# Nanobody designs against a Burkholderiales XRE family transcriptional regulator

The starting design was a nanobody (VHH) that sat across a hydrophobic helix and a proline-rich N-terminal loop of its target, an XRE family transcriptional regulator from Burkholderiales. All structures and outcomes here were computed rather than measured, and real binding may differ.

Target sequence: MSRVSTPQVPKPEMPYPSLLGQVVKSERGHRGIDQASMAGFLGVSQSAYSRLESGDTTMNVWQLRLCATALGLSVSQLMAKVEVVARQIEGQGIEIVAERRTNPAAALIGLAILAAFLGS

Starting design: QVQLVESGGGSVQPGGSLRLSCVVSGYTSSVLFTGWFRQVPGKGLEWVSGINPRNGISYYADSVKGRFTISQDNAKNTVYLQMNSLKPEDTAMYYCAAYGYSRSTRTYEWYWGKGTQVTVSS

A model of the two together, with the target as the first chain:
């Protein structure tokens, strides 16, 4: 029996560094802090900071602490916010992963869905 | 619970243009993402473009960036894919898909149209 061709559907994904970066971006936006100011606080260029927010580069532990400080939060408070969002997007069928997999569309779709939530 | 109907496929010469339409109906308020995928027989599904219906932000695969434009008309519940500068490698069955909530399974699922054929050849 011939198999009927059916599209294979990518499950939406969210790399954890991208999740962290998007939460930082959202909290920064709520406080009216631009990327240049965050970058200055971290001691990096604005373009390097932008890559941390997108998750294109992974934030190290020191940078995480500086981001929390710039936002007026402890590290534990920032990470609690991240994990609340994590549970929320998992409820929408988005798989949280360590890094982008071989299907880049899955991560782009996950980002689009998350950005709509955070950017409301 | 979400239904999608594509139209606008056809045959064109290289360098030509086509506009695909996708009418989305049913439980549309649950839709988190609407997009276009394409498939050449015997090959895997390739994501082409998508749009978030709530904020209107659009996304593109690298292979179509600058040539294709996705847009939406919320009054008509329609998503469009304007395809310019078409190449023979764009030949495929094009599917519209929406990621929305299914009350029957209590999960988010992809809903698919039947597809519309695009053929680019001399």
């Amino acid at each position: 029996m011939s198999r009927v061709s059916t599209p294979q559907v990518p499950k939406p994904e969210m790399p954890y560094p991208s999740l962290l970066g998007q939460v930082v971006k959202s909290e920064r936006g709520h406080r009216g802090i631009d990327q240049a100011s965050m970058a200055g606080f971290l001691g990096v260029s604005q373009s390097a900071y932008s890559r941390l927010e997108s998750g294109d580069t992974t934030m190290n532990v020191w940078q995480l602490r500086l981001c929390a400080t710039a936002l007026g939060l402890s590290v534990s408070q920032l990470m609690a916010k991240v994990e609340v969002v994590a549970r929320q997007i998992e409820g929408q069928g988005i798989e949280i992963v360590a890094e982008r997999r071989t299907n880049p569309a899955a991560a782009l779709i996950g980002l689009a869905i998350l950005a709509a939530f955070l950017g409301s | 619970q979400v239904q999608l109907v594509e139209s606008g496929g056809g045959s064109v010469q290289p360098g030509g243009s086509l506009r695909l339409s996708c009418v989305v109906s049913g439980y549309t308020s649950s839709v988190l993402f609407t997009g276009w995928f394409r498939q050449v027989p015997g090959k895997g599904l390739e994501w082409v473009s998508g749009i978030n219906p709530r904020n209107g932000i659009s996304y593109y695969a690298d292979s179509v960036k600058g040539r294709f434009t996705i847009s939406q008309d919320n009054a008509k519940n329609t998503v469009y894919l304007q395809m310019n500068s078409l190449k023979p490698e764009d030949t495929a069955m094009y599917y519209c898909a929406a990621y929305g909530y299914s009350r029957s399974t209590r999960t988010y699922e992809w809903y698919w149209g039947k597809g519309t054929q695009v053929t680019v050849s001399s």

Residues are numbered sequentially along each chain, not by an antibody scheme. The binder's Leu32, Phe33, Trp47, Asn52 and Tyr59 lined the helix, between target Ala105 and Ile113. Its framework residues Phe37, Gln39, Leu45 and Trp112 met the N-terminal loop. In CDR3, Tyr99 and Trp110 bridged loop and helix, while Tyr108 rested on target Gln92. Each design was made from the best one so far, called the reference, and compared with it.

Design 1. With F33R in CDR1, the binder was predicted to bind worse. Phe33 had lain against target Ile109 and Ala112, whereas the arginine variant could not be placed reliably. A charged group probably suited this nonpolar helix face poorly.

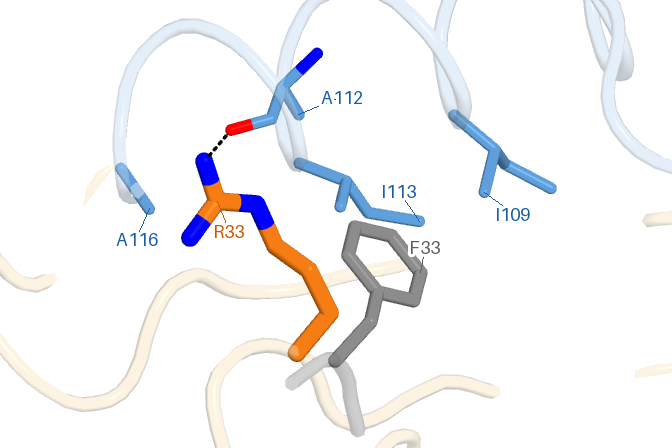
F33R beside target Ile109, Ala112 and Ile113, with the old side chain in gray, the new one in orange and target residues in blue. These views use one predicted model apiece and draw its polar contacts as dashes; the text goes by what most predictions agree on, which may be fewer bonds.

Design 2. N52V+R54K+Y59L in CDR2 made the modelled interaction much stronger, and this became the reference. Val52 packed against target Ala112, replacing the asparagine's hydrogen bond to that residue's backbone. Lys54 hydrogen-bonded to target Ser120, where arginine had found no steady partner, and Leu59 reached target Leu108 as well as Ala112. The binder shifted: its Tyr99 gained a bond to the backbone of target Gly93 but left Ile113, and its Phe33 left target Ala112. Aliphatic side chains plausibly matched the helix better, though this design alone could not apportion the credit.

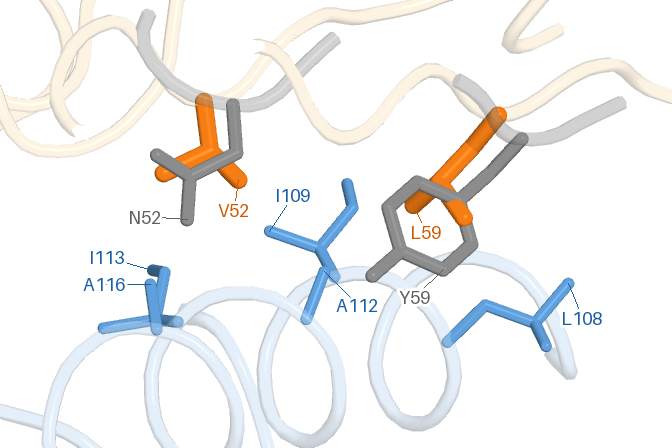
N52V and Y59L with target Leu108, Ile109, Ala112, Ile113 and Ala116.

Design 3. Y99T in CDR3 was predicted to weaken binding greatly. Tyr99 had pressed against target Pro12 and hydrogen-bonded to the backbone of target Gln92 and Gly93. No dependable pose emerged with threonine, which has a hydroxyl but was presumably too short to span these sites.

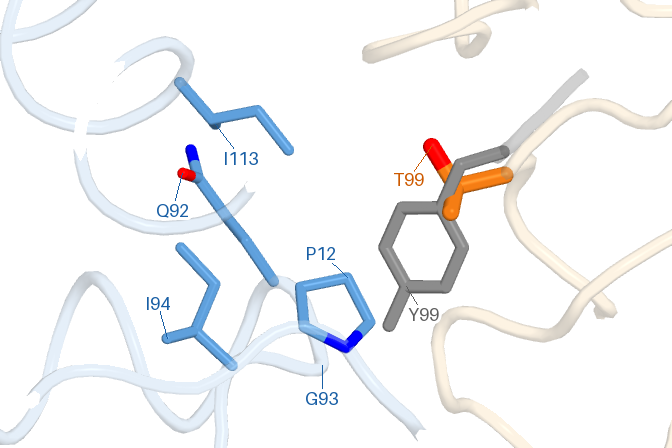
Y99T among target Pro12, Gln92, Gly93 and Ile94.

Design 4. With L32F+Y99H+Y108W, the modelled interface deteriorated sharply. All three original residues had touched target Gln92, with binder Leu32 also reaching target Ile113. The variant's position was uncertain, so the loss could not be traced to any one substitution.

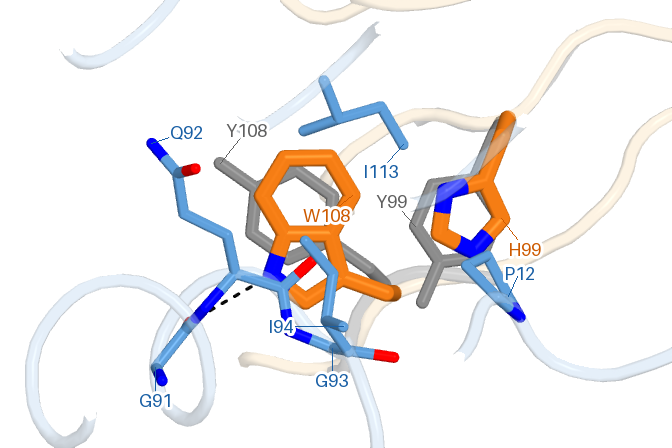
Y99H and Y108W near target Pro12, Gly91, Gln92 and Gly93.

Design 5. F33Y+L59V+Y99F, one substitution in each CDR, was predicted to impair binding. Tyr33 kept the contacts with target Ile109 and Ile113, but the shorter Val59 only grazed target Leu108 and Ala112. Phe99 stayed on target Pro12 and, lacking a hydroxyl, lost the backbone hydrogen bonds. Either loss may have outweighed the new helix contacts made by binder Trp47, Val52 and Ile57.

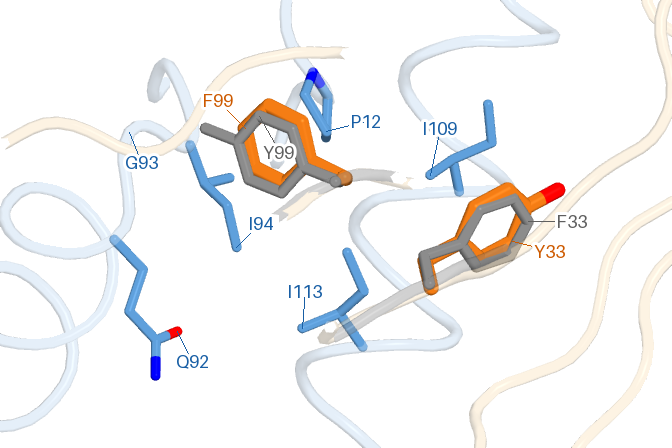
Y99F and F33Y with target Pro12, Gln92, Gly93, Ile109 and Ile113.

Design 6. After N55M in CDR2, the modelled interaction got weaker. Methionine lay against target Ala116 just as asparagine had, and binder Tyr95 picked up a contact with target Val4. These contacts did not explain the decline.

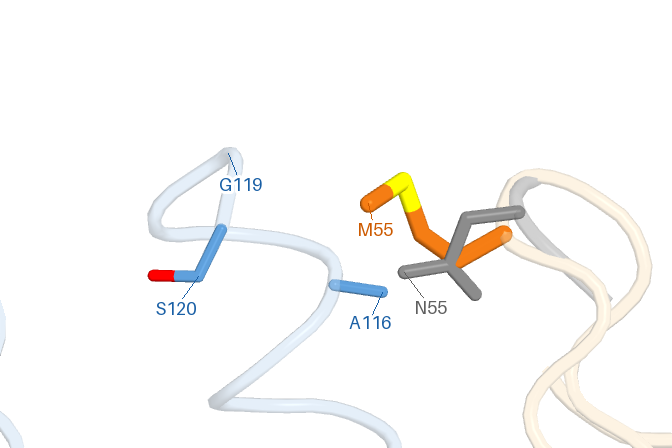
N55M beside target Ala116, Gly119 and Ser120.

Design 7. N55K+Y99W+Y108S left predicted binding about the same and was not carried forward. Lys55 remained on target Ala116. Trp99 packed against target Lys11, Pro12 and Gly93, keeping the hydrogen bond to the Gln92 backbone. Ser108 bonded to that backbone too, in place of the tyrosine's packing, and binder Thr107 gained a bond to target Gly93. Gains and losses may have cancelled out.

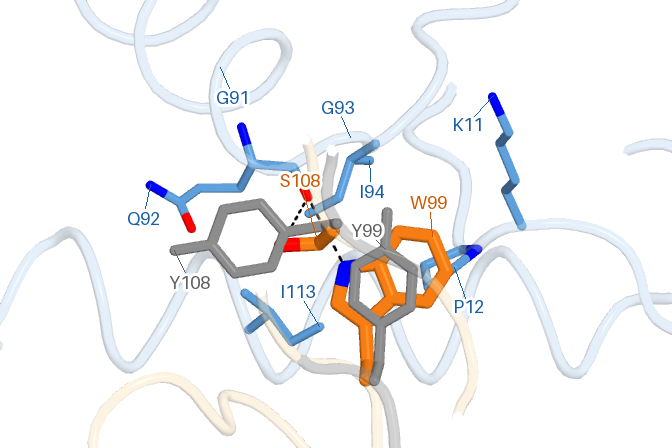
Y99W and Y108S among target Lys11, Pro12, Gln92 and Gly93.

Design 8. V52N, which restored the starting residue, was predicted to weaken binding severely. Valine had rested on target Ala112, and with asparagine the binder had no reliable placement. This single reversal suggested that nonpolar packing by Val52 was an important part of the gain in design 2.

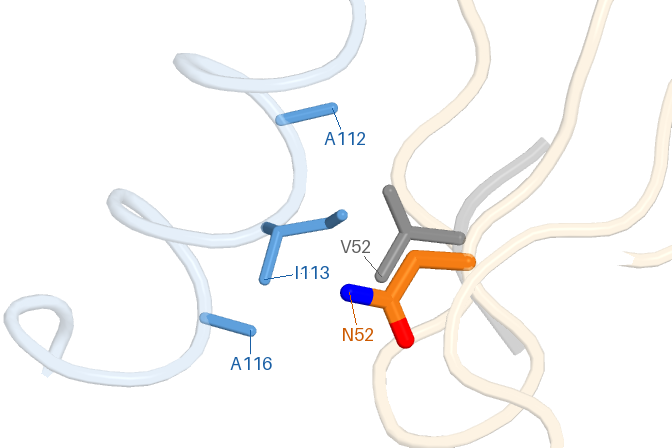
V52N facing target Ala112, Ile113 and Ala116.

Design 9. Carrying Y99H alone, the binder was predicted to bind worse. Histidine preserved the contact with target Pro12 and the bond to the Gln92 backbone, but not the bond to Gly93. The smaller ring seemed to do only part of the tyrosine's job.

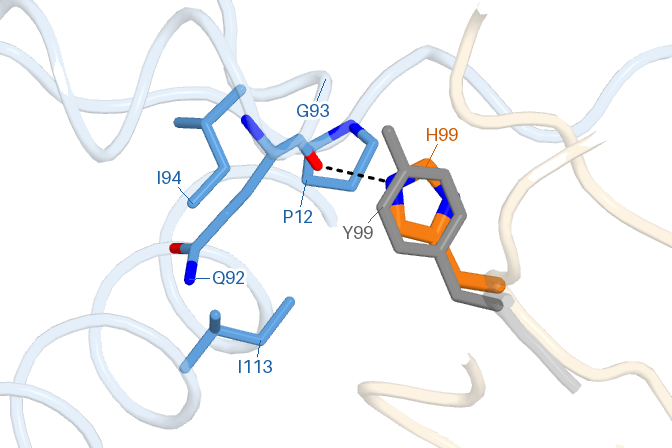
Y99H with target Pro12, Gln92, Gly93 and Ile94.

Design 10. W110G in CDR3 made the modelled interaction far weaker. Tryptophan had packed against target Ile109, while glycine merely brushed target Val9. The binder moved, making some new contacts, but its Leu32 and Phe33 both lost target Ile113. The large ring had probably helped to seat the binder between loop and helix.

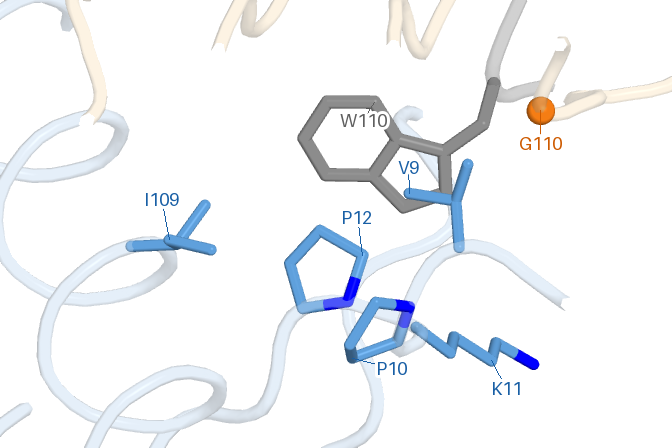
W110G near target Val9, Pro10, Pro12 and Ile109.

Design 11. With L32I in CDR1, the modelled interface deteriorated. Both isomers touched target Gln92 and Ile113, so the contacts offered no clear cause. Isoleucine branches closer to the backbone and may have fitted less comfortably.

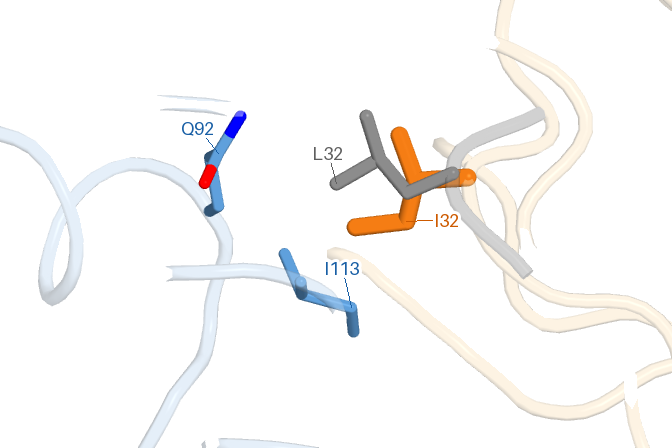
L32I beside target Gln92 and Ile113.

Design 12. F33D was predicted to impair binding greatly. The phenyl ring had covered target Ile109 and Ile113, and the aspartate variant yielded no trustworthy pose. Burying a carboxylate against isoleucines would cost it its water without supplying a polar partner, a likely reason for the result.

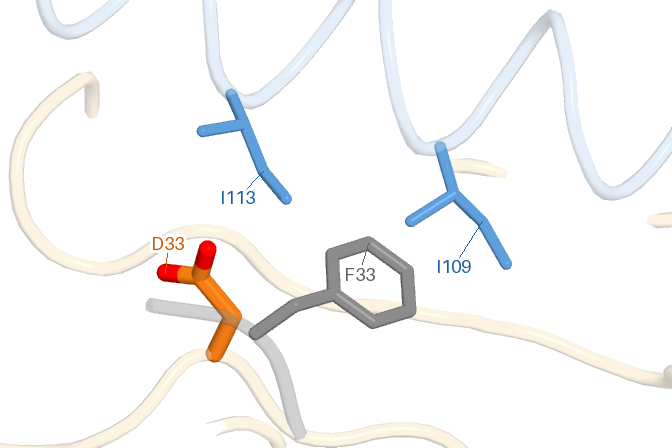
F33D laid onto the earlier design's pose, with target Ile109 and Ile113.

Design 13. The combination F33N+V52I+Y99G was predicted to bind far worse. It removed the rings that had met target Ile109, Ile113 and Pro12, and enlarged the side chain facing target Ala112. The complex could not be modelled with confidence, and the effect of Ile52 itself remained unknown.

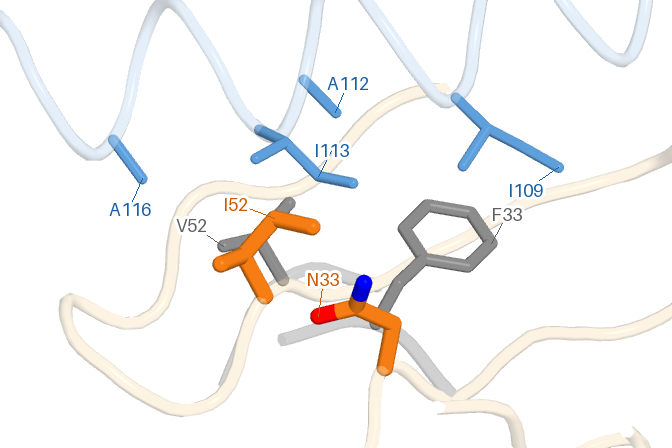
V52I and F33N along target Ile109, Ala112, Ile113 and Ala116.

Design 14. F33W weakened the modelled interaction. Tryptophan met target Ile109 and Ile113, as phenylalanine had, so no lost contact accounted for this. The site may have preferred a ring of phenylalanine's size with no polar group.

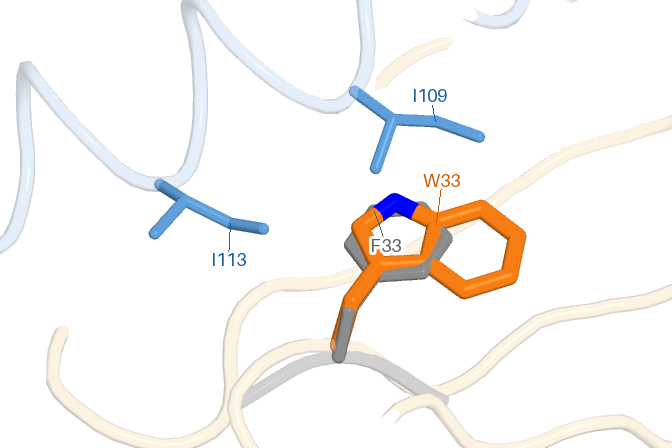
F33W against target Ile109 and Ile113.

Design 15. I57K in CDR2 was predicted to improve binding and was carried forward in the new reference. Ile57 had only skimmed target Ala112, Ala115 and Ala116, and lysine made no lasting contact. The contacts therefore left the gain unexplained, although a charged side chain may have suited a position at the edge of the interface.

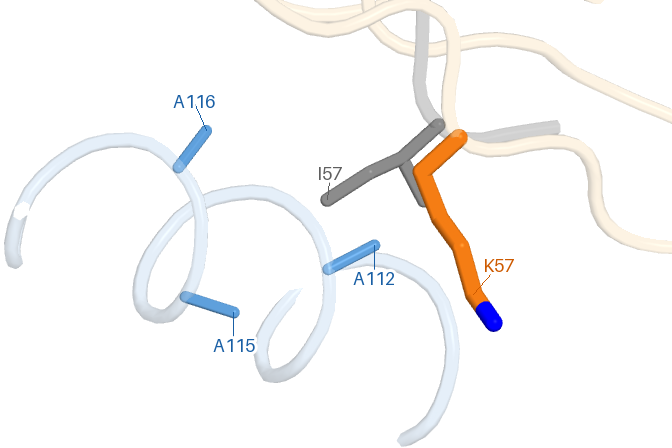
I57K near target Ala112, Ala115 and Ala116.

Design 16. With F33L+T107S+Y108G, the modelled interface deteriorated markedly. Leu33 held target Ile109 but no longer reached Ile113, and Ser107, like the threonine, hardly met the target. Gly108 kept a hydrogen bond from its backbone to target Lys11 but lost the ring's packing on target Gly91 and Gln92. Binder Leu59 also left target Leu108. Thinner packing at several sites was the likely cause.

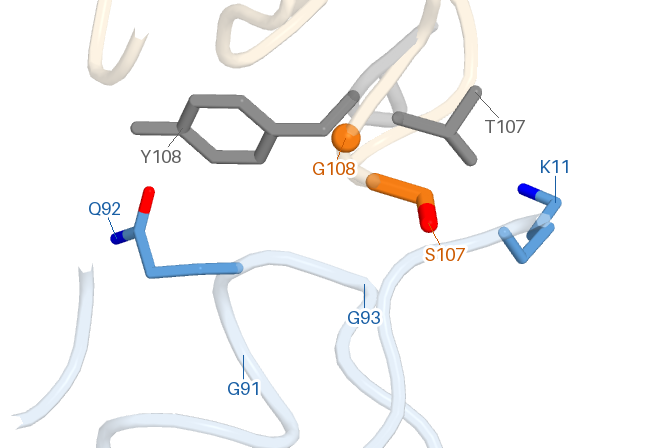
Y108G and T107S with target Lys11, Gly91, Gln92 and Gly93.

Design 17. Y99L was predicted to weaken binding substantially. Leucine still touched target Pro12, but its side chain could not bond to the backbone of target Gln92 and Gly93. The losses spread: binder Tyr108 lost its bond to target Lys11, and binder Trp110 lost both target Ile109 and a bond to the Pro10 backbone. Tyr99 thus appeared to help position the rest of CDR3.

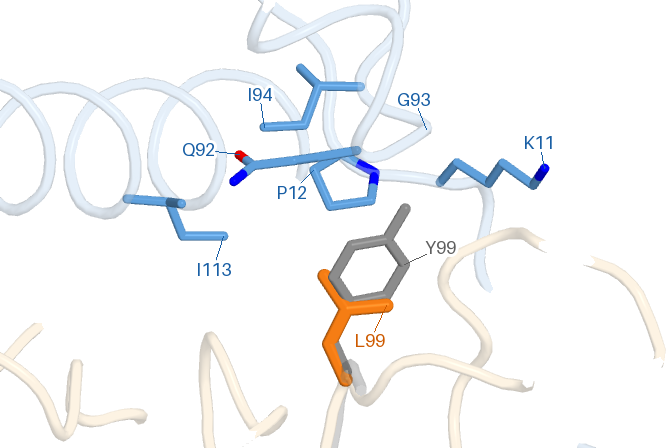
Y99L among target Lys11, Pro12, Gln92 and Gly93.

Design 18. With W110Y, the modelled interface improved, and this design became the reference. Tryptophan had contacted target Val9 and Ile109 and bonded to the Pro10 backbone, whereas tyrosine lay against target Val9 and Pro12. Binder Tyr99 gained packing on target Lys11, while binder Leu59 lost target Leu108. Aromatic rings pack well against proline, so a closer fit to the loop may have outweighed the lost contacts.

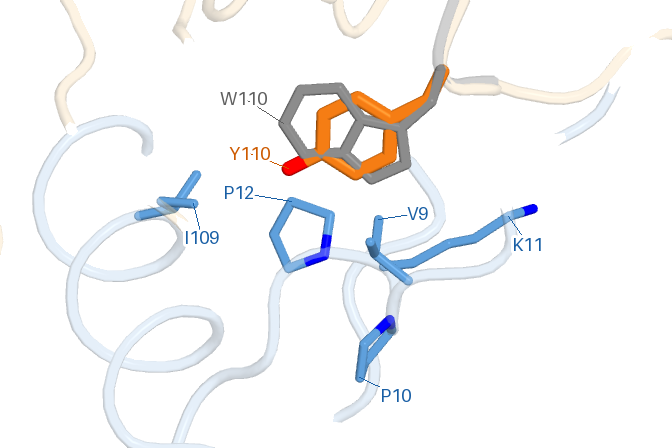
W110Y beside target Val9, Pro10, Pro12 and Ile109.

The best design overall was design 18, which carried N52V+R54K+I57K+Y59L+W110Y. It was predicted to bind far better than the starting design, with moderate confidence in the modelled interface.

Final design: QVQLVESGGGSVQPGGSLRLSCVVSGYTSSVLFTGWFRQVPGKGLEWVSGIVPKNGKSLYADSVKGRFTISQDNAKNTVYLQMNSLKPEDTAMYYCAAYGYSRSTRTYEYYWGKGTQVTVSS

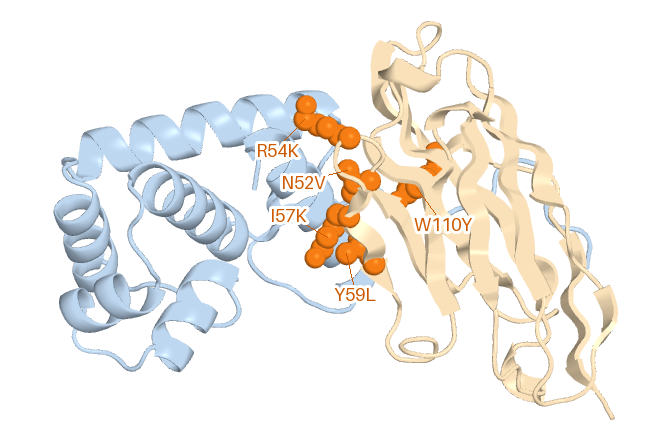
The final complex, with the target in pale blue, the binder in pale orange and side chains that differ from the start as orange spheres.

Against the target's helix, the predictions favored nonpolar binder side chains of matching size: Phe33 on target Ile109 and Ile113, Leu32 on target Ile113 and nearby Gln92, and Val52 on target Ala112. Binder Trp47 and Leu59 extended this surface, although Leu59, like Lys54, was never tested alone. At the edge, the binder did better with asparagine than methionine at position 55, and with lysine than isoleucine at 57.

Against the target's loops, the predictions favored aromatic CDR3 residues. Position 99 did best with a ring that could both cover target Pro12 and donate a hydrogen bond to the backbone around target Gln92 and Gly93. Tyrosine did this, and tryptophan was tolerated in one combination. Binder Tyr110 joined framework Phe37, Leu45 and Trp112 around target Val9. The substitutions to avoid, by these predictions, were charge or extra bulk at binder position 33, isoleucine at 32, asparagine at 52, and loss of the ring at 99 or 110.